Designing an antibody against Gyc89Da

The target is Gyc89Da, a soluble guanylate cyclase from Drosophila melanogaster. The site considered here is mostly helical, with acidic, basic and nonpolar side chains.

Target sequence: MYGMLYESVQHYVQEEYGVDIWRKVCHIIDCKHNSFKTHQIYPDKLMPDIAEALSACTGESFDFCMNFFGRCFVRFFSNFGYDKMIRSTGRYFCDFLQSIDNIHLIMRFTYPKMKSPSMQLTNMDDNGAVILYRSSRTGMSKYLIGQMTEVAREFYGLEIKAYVIESQNDISGGTAGPIKLTDGPLTVIVKYRLDFD

Starting antibody Fv: VH: EVQLVESGGGLVQPGGSLRLSCAASGFTFSKYWMHWLRQVPGKGPVWVSRIYSDGTRTTYADSVRGRFTISRDNANNTLFLQMNSLRADDTALYFCAKVYKGSWYFDYWGQGTPVTVSS VL: EIVLTQSPVTLSVSPGERVTLSCRASQSVDSYLAWYQQKLGQGPRLLIYGASTRATDIPARFSGSGSETEFTLTISSLQSEDFAVYYCQQWDYWPYTFGQGTKLEIK

A model of the two together, with the target as the first chain:
Amino acid sequence: MYGMLYESVQHYVQEEYGVDIWRKVCHIIDCKHNSFKTHQIYPDKLMPDIAEALSACTGESFDFCMNFFGRCFVRFFSNFGYDKMIRSTGRYFCDFLQSIDNIHLIMRFTYPKMKSPSMQLTNMDDNGAVILYRSSRTGMSKYLIGQMTEVAREFYGLEIKAYVIESQNDISGGTAGPIKLTDGPLTVIVKYRLDFD
Amino acid sequence: EVQLVESGGGLVQPGGSLRLSCAASGFTFSKYWMHWLRQVPGKGPVWVSRIYSDGTRTTYADSVRGRFTISRDNANNTLFLQMNSLRADDTALYFCAKVYKGSWYFDYWGQGTPVTVSS
Amino acid sequence: EIVLTQSPVTLSVSPGERVTLSCRASQSVDSYLAWYQQKLGQGPRLLIYGASTRATDIPARFSGSGSETEFTLTISSLQSEDFAVYYCQQWDYWPYTFGQGTKLEIK
């Protein structure tokens, strides 16, 4: 993952839990970085590792920490101009949902090595939507729910409840012990329900 | 001057309920996380529950989860602990305390309110 | 969860003496340790945080030291108002726990 994602985590962990908690987290995961470089690639496992360490230091669940990190990234958007990009997709939250894959394509001009999920709006009604998610990454469902919930709130003034209704080939991070990805063609498929209220 | 004043303790039978209150003054209550702790005489304090500054997140010790509910009223600078299904081992002096942002030690405590659970 | 063991359990001393109280952690807590004073009928009062930093308005006769698993609170010249129970508390790993206390009483 690009360092921009980890910059957002560091910033909001320090703001919410304090600098001492962030130092403890870095000590637990043996992180030697004083800061993350926005355009540098860092290991994907670093995200769930930070969540597990934060959970151990604060008593928050792993799932809450991953959700929080998803919200952190959305709050961080204004530093990179992506708030303007999101606002340009249309008036309604479903306009954004339909545009996610195009947003990721545009982001590849700045982040050419970005590996983005496929995000398809498959169903929509007055009360909500269904998103079909495809990715090579496991354990990201709570992070994604955090992102979608925060986008709805921050950009559309909409409170949503997002949850998994189907999943294939997905795993939970750190709570189930060491889980290794196989080198085979593995596609994580998750169907999310978004209830609008 | 920071002040925390607990109230609402008393004698109650097992299975009963109590609602504790903590009146706060001398600081911006809505900026601080608040905690309940309890202490059996002759022993050290034990953490019970915490609530975020905006009231949106609560956490409980395993021994009280599902029985106790922490809440806050930021408009009236008051912290609450609703205690249901009380047991004899809930007997203690109950304190409210605040946590300094960025650190996790308790810089100010109230005097405590006693809770006795006996038949 | 991390167990803090304080020694001695009770210490009988006279005013003017130098007093040293110990706190031992079951695992390393780095320097994330606090000390509290509690007098009868009162809530705890924060004395020391971060193992060695005095809280606001705490007299200079109180000092803390140590790291990892072994910590001490020192009162350099005991005053009459210092007779109380003293607790250590770790805030390294959740849940944050307290020691059982050391009672400091007049000889």
């Amino acid at each position: 993952m690009y360092g921009m994602l980890y910059e957002s985590v560091q910033h909001y962990v320090q703001e919410e839990y304090g600098v001492d908690i962030w130092r403890k987290v870095c000590h637990i995961i043996d992180c030697k970085h004083n800061s993350f470089k926005t355009h540098q690639i860092y290991p994907d496992k670093l995200m769930p590792d930070i969540a597990e360490a934060l959970s151990a230091c604060t008593g928050e669940s792993f799932d809450f920490c991953m959700n929080f990190f998803g919200r952190c990234f959305v709050r961080f958007f204004s530093n990179f101009g992506y708030d303007k990009m999101i606002r340009s997709t249309g008036r309604y939250f479903c306009d954004f949902l339909q545009s996610i894959d195009n947003i990721h394509l545009i982001m590849r001009f700045t982040y050419p090595k970005m590996k983005s999920p496929s995000m398809q709006l498959t169903n929509m009604d007055d009360n909500g939507a269904v998103i079909l998610y495809r990715s090579s990454r496991t354990g990201m469902s709570k992070y994604l729910i955090g992102q979608m919930t925060e986008v709805a709130r921050e950009f559309y003034g909409l409170e949503i409840k997002a949850y998994v209704i189907e999943s294939q080939n997905d795993i939970s991070g750190g709570t189930a012990g060491p889980i290794k990805l196989t080198d085979g063609p593995l596609t994580v498929i998750v169907k999310y329900r978004l209830d609008f209220d | 001057e920071v002040q925390l004043v607990e109230s609402g303790g008393g004698l109650v039978q097992p299975g009963g309920s109590l609602r504790l209150s903590c009146a706060a003054s001398g600081f911006t209550f809505s900026k601080y996380w608040m905690h309940w702790l309890r202490q059996v005489p002759g022993k050290g304090p034990v953490w019970v529950s915490r609530i975020y500054s905006d009231g949106t997140r609560t956490t409980y010790a395993d021994s009280v989860r599902g029985r106790f509910t922490i809440s806050r009223d930021n408009a009236n600078n008051t912290l609450f602990l609703q205690m249901n299904s009380l047991r004899a081992d809930d007997t203690a002096l109950y304190f409210c305390a605040k946590v300094y942002k960025g650190s996790w030690y308790f810089d100010y405590w109230g005097q405590g309110t006693p809770v006795t659970v006996s038949s | 969860e991390i167990v803090l063991t304080q020694s001695p359990v009770t210490l009988s001393v006279s005013p003017g003496e130098r007093v040293t109280l110990s706190c031992r952690a079951s695992q390393s807590v780095d320097s994330y340790l606090a000390w509290y004073q509690q007098k009868l009928g009162q809530g705890p009062r924060l004395l020391i945080y971060g193992a060695s930093t005095r809280a606001t308005d705490i007299p200079a006769r109180f000092s803390g030291s140590g790291s990892e698993t072994e910590f001490t609170l020192t009162i350099s010249s005991l005053q009459s108002e210092d007779f109380a129970v003293y607790y250590c508390q770790q805030w390294d790993y959740w849940p944050y726990t307290f020691g059982q206390g050391t009672k400091l009483e007049i000889k």

Numbering runs sequentially along each chain. However plausible they look, all structures and binding effects here are computed, not measured. Each variant is built on the best design so far, called the baseline.

Problem: The starting design cannot be placed reliably on the target, so its contacts are unknown. Does heavy-chain Y52H (CDR-H2) + light-chain Y96M (CDR-L3) represent an improvement in predicted binding?

Solution: No, a regression. The placement stays uncertain, so contacts cannot explain the cost of replacing these tyrosines.

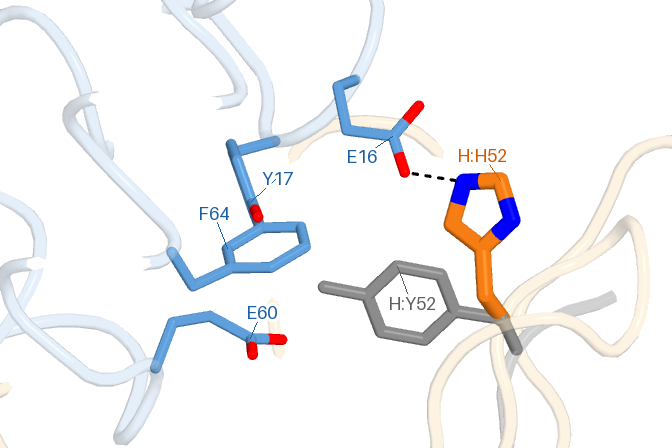
Heavy-chain Y52H, with the old side chain gray, the new one orange, and target E16, Y17, E60 and F64 blue. Dashes in these pictures mark polar contacts in a single prediction; the text follows the consensus of the predictions, so the two can differ.

Problem: With the starting contacts still unknown, what does heavy-chain T59N + V99A, in CDR-H2 and CDR-H3, do to predicted affinity?

Solution: It raises it, and this becomes the baseline. The antibody now has a defined position, where heavy-chain N59 hydrogen-bonds to target E60 and heavy-chain A99 makes no lasting contact. An amide suits a carboxylate partner, though either mutation could be responsible.

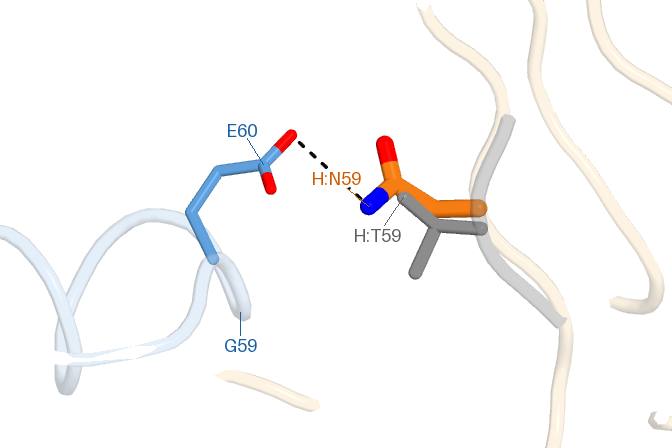
Heavy-chain T59N with target G59 and E60.

Problem: Heavy-chain K98R + S103H changes two CDR-H3 residues without steady target contacts. Light-chain W91Y, made alongside, replaces a CDR-L3 residue that rests on target D20 and makes a backbone hydrogen bond to target K24. Is predicted affinity enhanced?

Solution: No, it is comparable, and the baseline stays. Light-chain Y91 keeps the bond but loses the packing. Heavy-chain Y52 loses its hydrogen bond to target Y17, and heavy-chain R57 moves its salt bridge from target E60 to E16. Gains and losses may cancel.

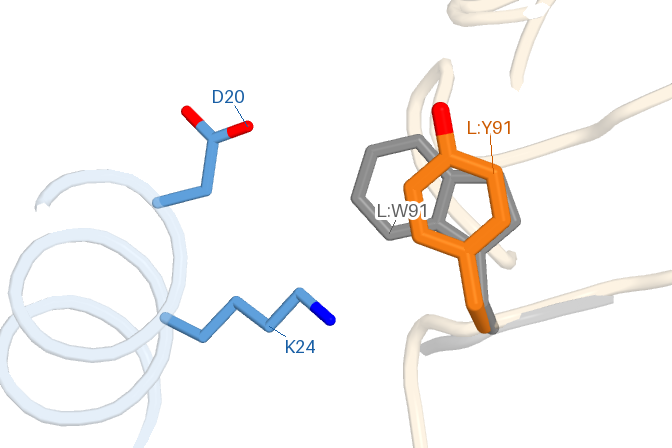
Light-chain W91Y with target D20 and K24.

Problem: Heavy-chain S53P + D54S + T56K alters three CDR-H2 residues with no regular target partner. Does predicted binding improve?

Solution: No, it is neither better nor worse, and nothing is kept. Heavy-chain P53 only grazes target E16, and the other two remain unengaged, which may be why the more positive charge brings no advantage.

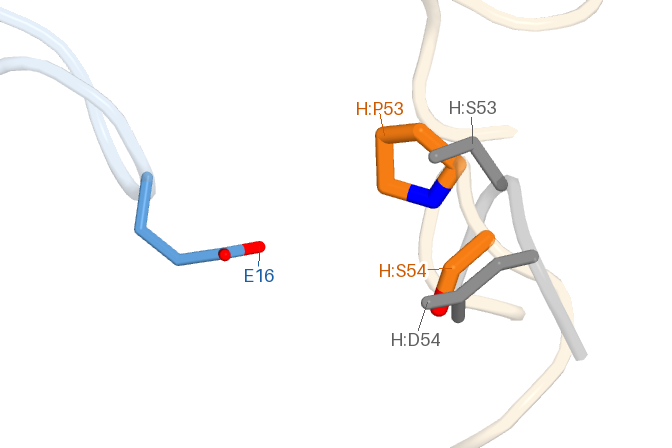
Heavy-chain S53P + D54S with target E16.

Problem: Heavy-chain W33, in CDR-H1, lies against target Y17. What does W33Y do to predicted affinity?

Solution: It reduces it, so tryptophan stays. The new tyrosine hydrogen-bonds to the side chain and backbone of target E16, but gives up the packing on target Y17. Heavy-chain W104 also stops packing against target Y17 and T58. The added polar bonds apparently cannot replace this aromatic cover.

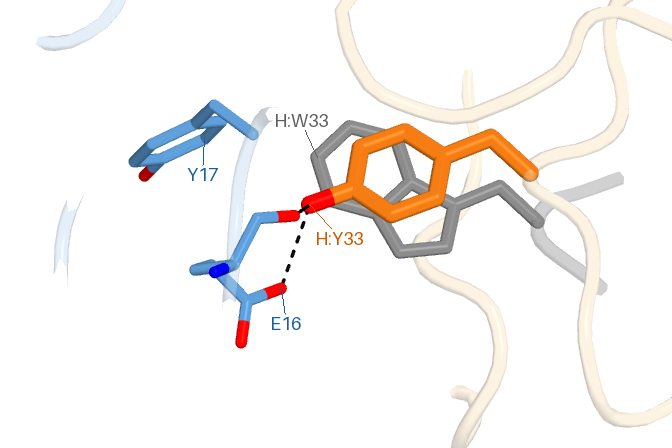
Heavy-chain W33Y with target E16 and Y17.

Problem: Heavy-chain K31 (CDR-H1) has no steady partner, while light-chain Y93 (CDR-L3) leans on target I28. Does heavy-chain K31S + light-chain Y93F show enhanced predicted affinity over the baseline?

Solution: No, greatly diminished, and the pair is dropped. With no dependable placement left, contacts cannot show which mutation is responsible.

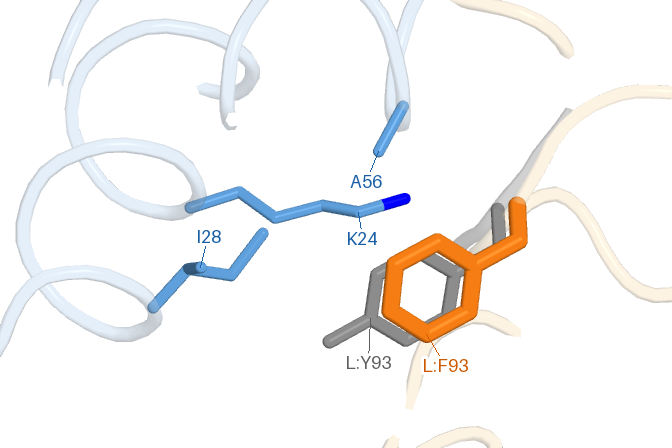
Light-chain Y93F with target K24, I28 and A56.

Problem: Heavy-chain K98R + S103H returns to those two unengaged CDR-H3 positions, with the light chain unchanged. Is it an improvement in predicted binding?

Solution: No, a regression, and it is set aside. Heavy-chain H103 brushes target Y17, which again loses its hydrogen bond with heavy-chain Y52. The same pair broke even alongside light-chain W91Y, suggesting that the smaller ring helps in this setting.

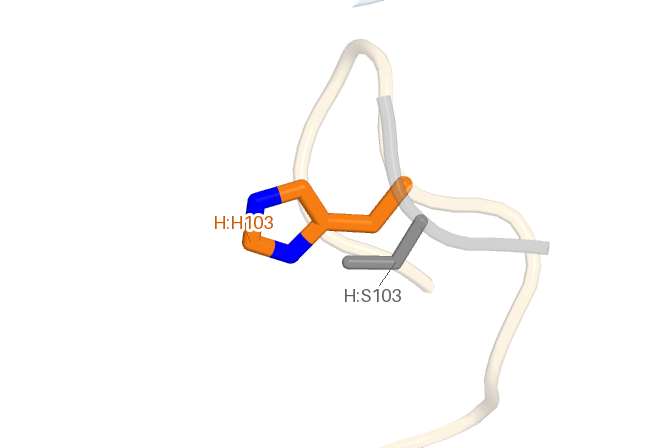
Close-up of heavy-chain S103H.

Problem: Light-chain Q89L + W91Y + Y93F reworks CDR-L3. Of the old residues, the first has no steady contact, the second meets target D20 and K24, and the third meets target I28. What happens to predicted affinity?

Solution: It rises, and all three mutations are kept. Light-chain F93 covers target A56 as well as I28, light-chain Y91 retains the backbone bond to target K24, and light-chain L89 stays unengaged. Phenylalanine plausibly suits this nonpolar patch, but it also appeared in a much poorer variant, so its companions probably matter.

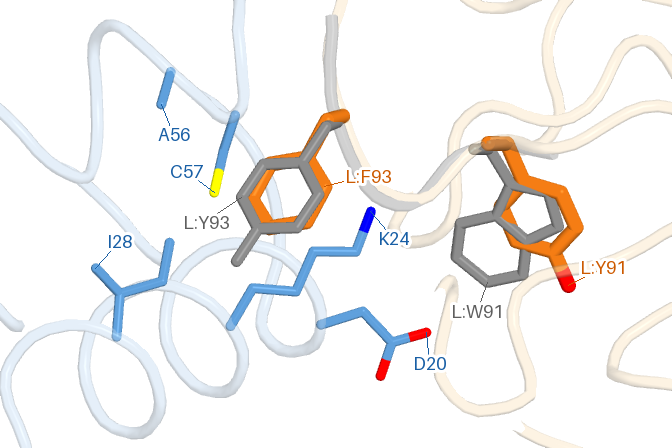
Light-chain W91Y + Y93F with target D20, K24, I28, A56 and C57.

Problem: Consider heavy-chain R50Y + W104D with light-chain Y32D + W94H + Y96V. Heavy-chain R50 (CDR-H2) bonds to target T58 and E60, and heavy-chain W104 (CDR-H3) nestles among target Y17, I21 and T58. Light-chain Y32 (CDR-L1) rests on target K24, light-chain W94 meets target A56, T58 and G59, and light-chain Y96 skims the surface. Is predicted affinity enhanced?

Solution: No, sharply diminished, and the baseline stands. The complex loses its defined arrangement. Removing two large rings and a salt bridge probably dismantles the interface, although no single mutation can be blamed.

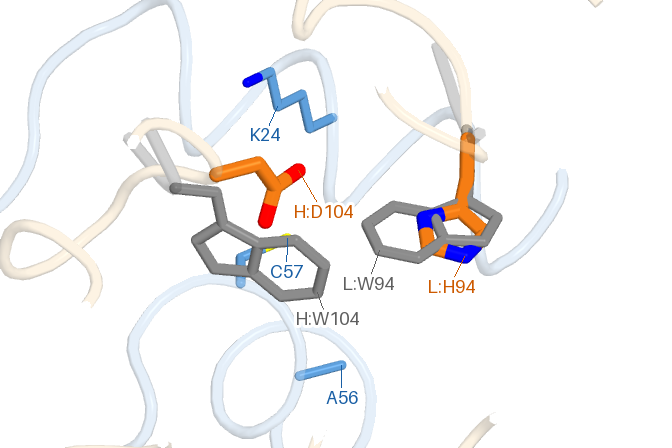
Heavy-chain W104D + light-chain W94H with target K24, A56 and C57, the old binder overlaid on the new pose.

Problem: Next comes heavy-chain R50T + Y52R + G102H + S103H with light-chain Y32E. Heavy-chain R50 and Y52 both bond to target E60, and the latter also engages target E16 and Y17. Heavy-chain G102 skims target residues 17 to 21, heavy-chain S103 hydrogen-bonds to target D20, and light-chain Y32 rests on target K24. Does predicted binding improve?

Solution: No, it regresses badly, and nothing is carried forward. No reliable placement emerges. Losing two partners of target E60, or crowding the glycine's space, could contribute.

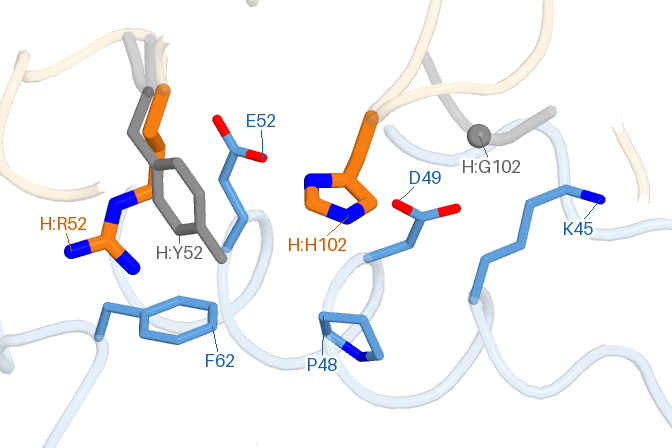
Heavy-chain Y52R + G102H with target K45, P48, D49, E52 and F62, the old binder overlaid on the new pose.

Problem: Take heavy-chain T56K + K98R + A99T + S103H with light-chain G50K (CDR-L2). Among the old residues, only heavy-chain S103 has a steady contact, its hydrogen bond to target D20. What does this do to predicted affinity?

Solution: It raises it, and all five enter the baseline. Heavy-chain H103 lets go of target D20, but light-chain K50 forms a salt bridge there, despite the like charge of nearby target R23. Heavy-chain R57 and K101 gain contacts with target E16. Better charge pairing may explain the gain, though no mutation is isolated.

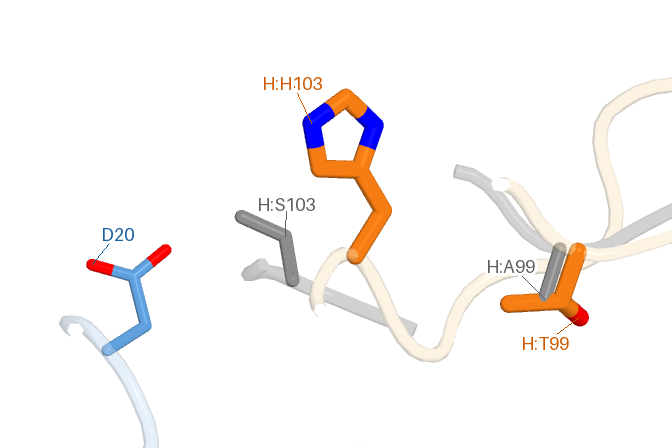
Heavy-chain A99T + S103H with target D20.

Problem: Heavy-chain T58, in CDR-H2, makes no lasting target contact. Does T58I show enhanced predicted affinity?

Solution: No, comparable, so threonine stays. Isoleucine finds no partner either. Light-chain D30 and Y32 gain bonds to target R23 while heavy-chain R57 loses those to target E16 and Y17, perhaps an even trade.

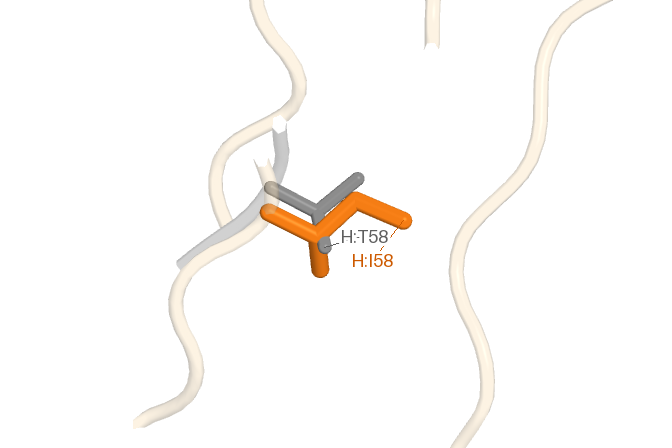
Close-up of heavy-chain T58I.

Problem: Heavy-chain W33 lies against target Y17, and heavy-chain R57, in CDR-H2, engages target E16, Y17 and F64. Does heavy-chain W33R + R57Y improve predicted binding?

Solution: No, it is a large regression and is discarded. The antibody's position becomes uncertain. The pair still supplies one ring and one positive charge, so their location likely matters.

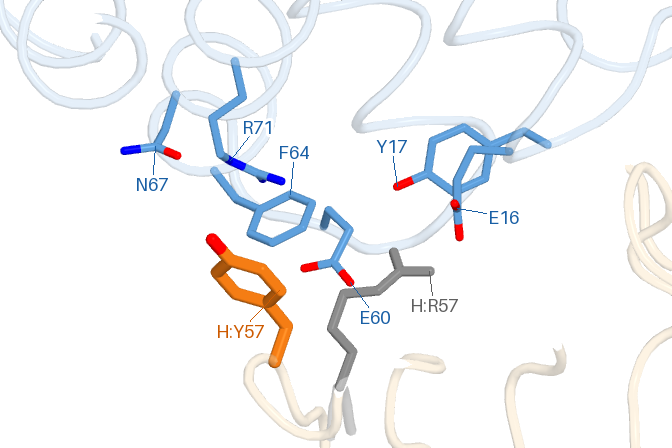
Heavy-chain R57Y with target E16, Y17, E60, F64, N67 and R71.

Problem: Neither heavy-chain D54 (CDR-H2) nor light-chain L89 (CDR-L3) consistently touches the target. What does heavy-chain D54S + light-chain L89F do to predicted affinity?

Solution: It raises it, and both are kept. Contacts do not explain why: neither new residue engages the target, and heavy-chain R57 loses its bonds to target E16 and Y17. An indirect effect on loop shape or charge is possible.

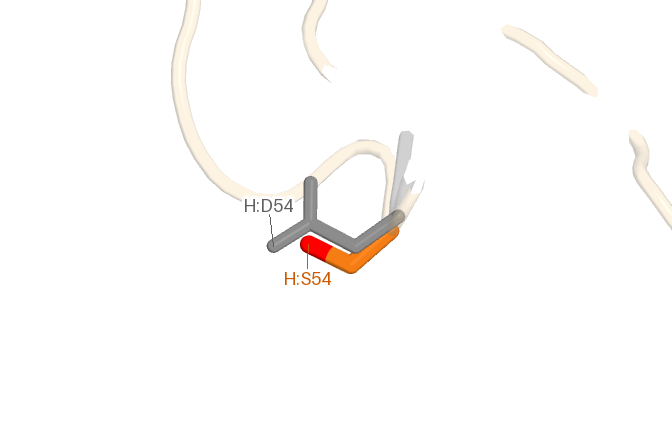
Close-up of heavy-chain D54S.

That variant is the best overall, with predicted binding far better than the start. It carries heavy-chain D54S + T56K + T59N + K98R + V99T + S103H and light-chain G50K + Q89F + W91Y + Y93F.

Final sequence: VH: EVQLVESGGGLVQPGGSLRLSCAASGFTFSKYWMHWLRQVPGKGPVWVSRIYSSGKRTNYADSVRGRFTISRDNANNTLFLQMNSLRADDTALYFCARTYKGHWYFDYWGQGTPVTVSS VL: EIVLTQSPVTLSVSPGERVTLSCRASQSVDSYLAWYQQKLGQGPRLLIYKASTRATDIPARFSGSGSETEFTLTISSLQSEDFAVYYCFQYDFWPYTFGQGTKLEIK

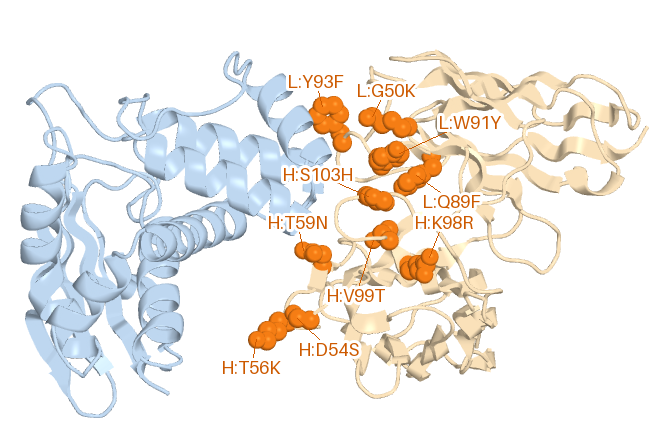
The final complex, with the target pale blue, the binder pale orange and side chains that differ from the start as orange spheres.

The predictions favor aromatic packing bordered by polar partners. Tryptophans at heavy-chain 33 and 104 cover target Y17, with the latter reaching target I21 and T58. Light-chain Y32, F93 and W94 lay rings against target K24, I28 and T58 respectively, while light-chain Y91, W94 and Y96 add hydrogen bonds involving backbone atoms. The acidic residues are matched by positive charges and hydrogen-bond donors: heavy-chain R50, Y52, R57 and N59 surround target E60, and light-chain K50 pairs with target D20.

They disfavor trading heavy-chain W33 for tyrosine, even for extra hydrogen bonds, and combinations that put charges in place of the contacting rings or strip target E60 of its partners. Positions outside the direct interface appear more open to change, but judge them in context, since the same mutation can turn up in both a gain and a loss.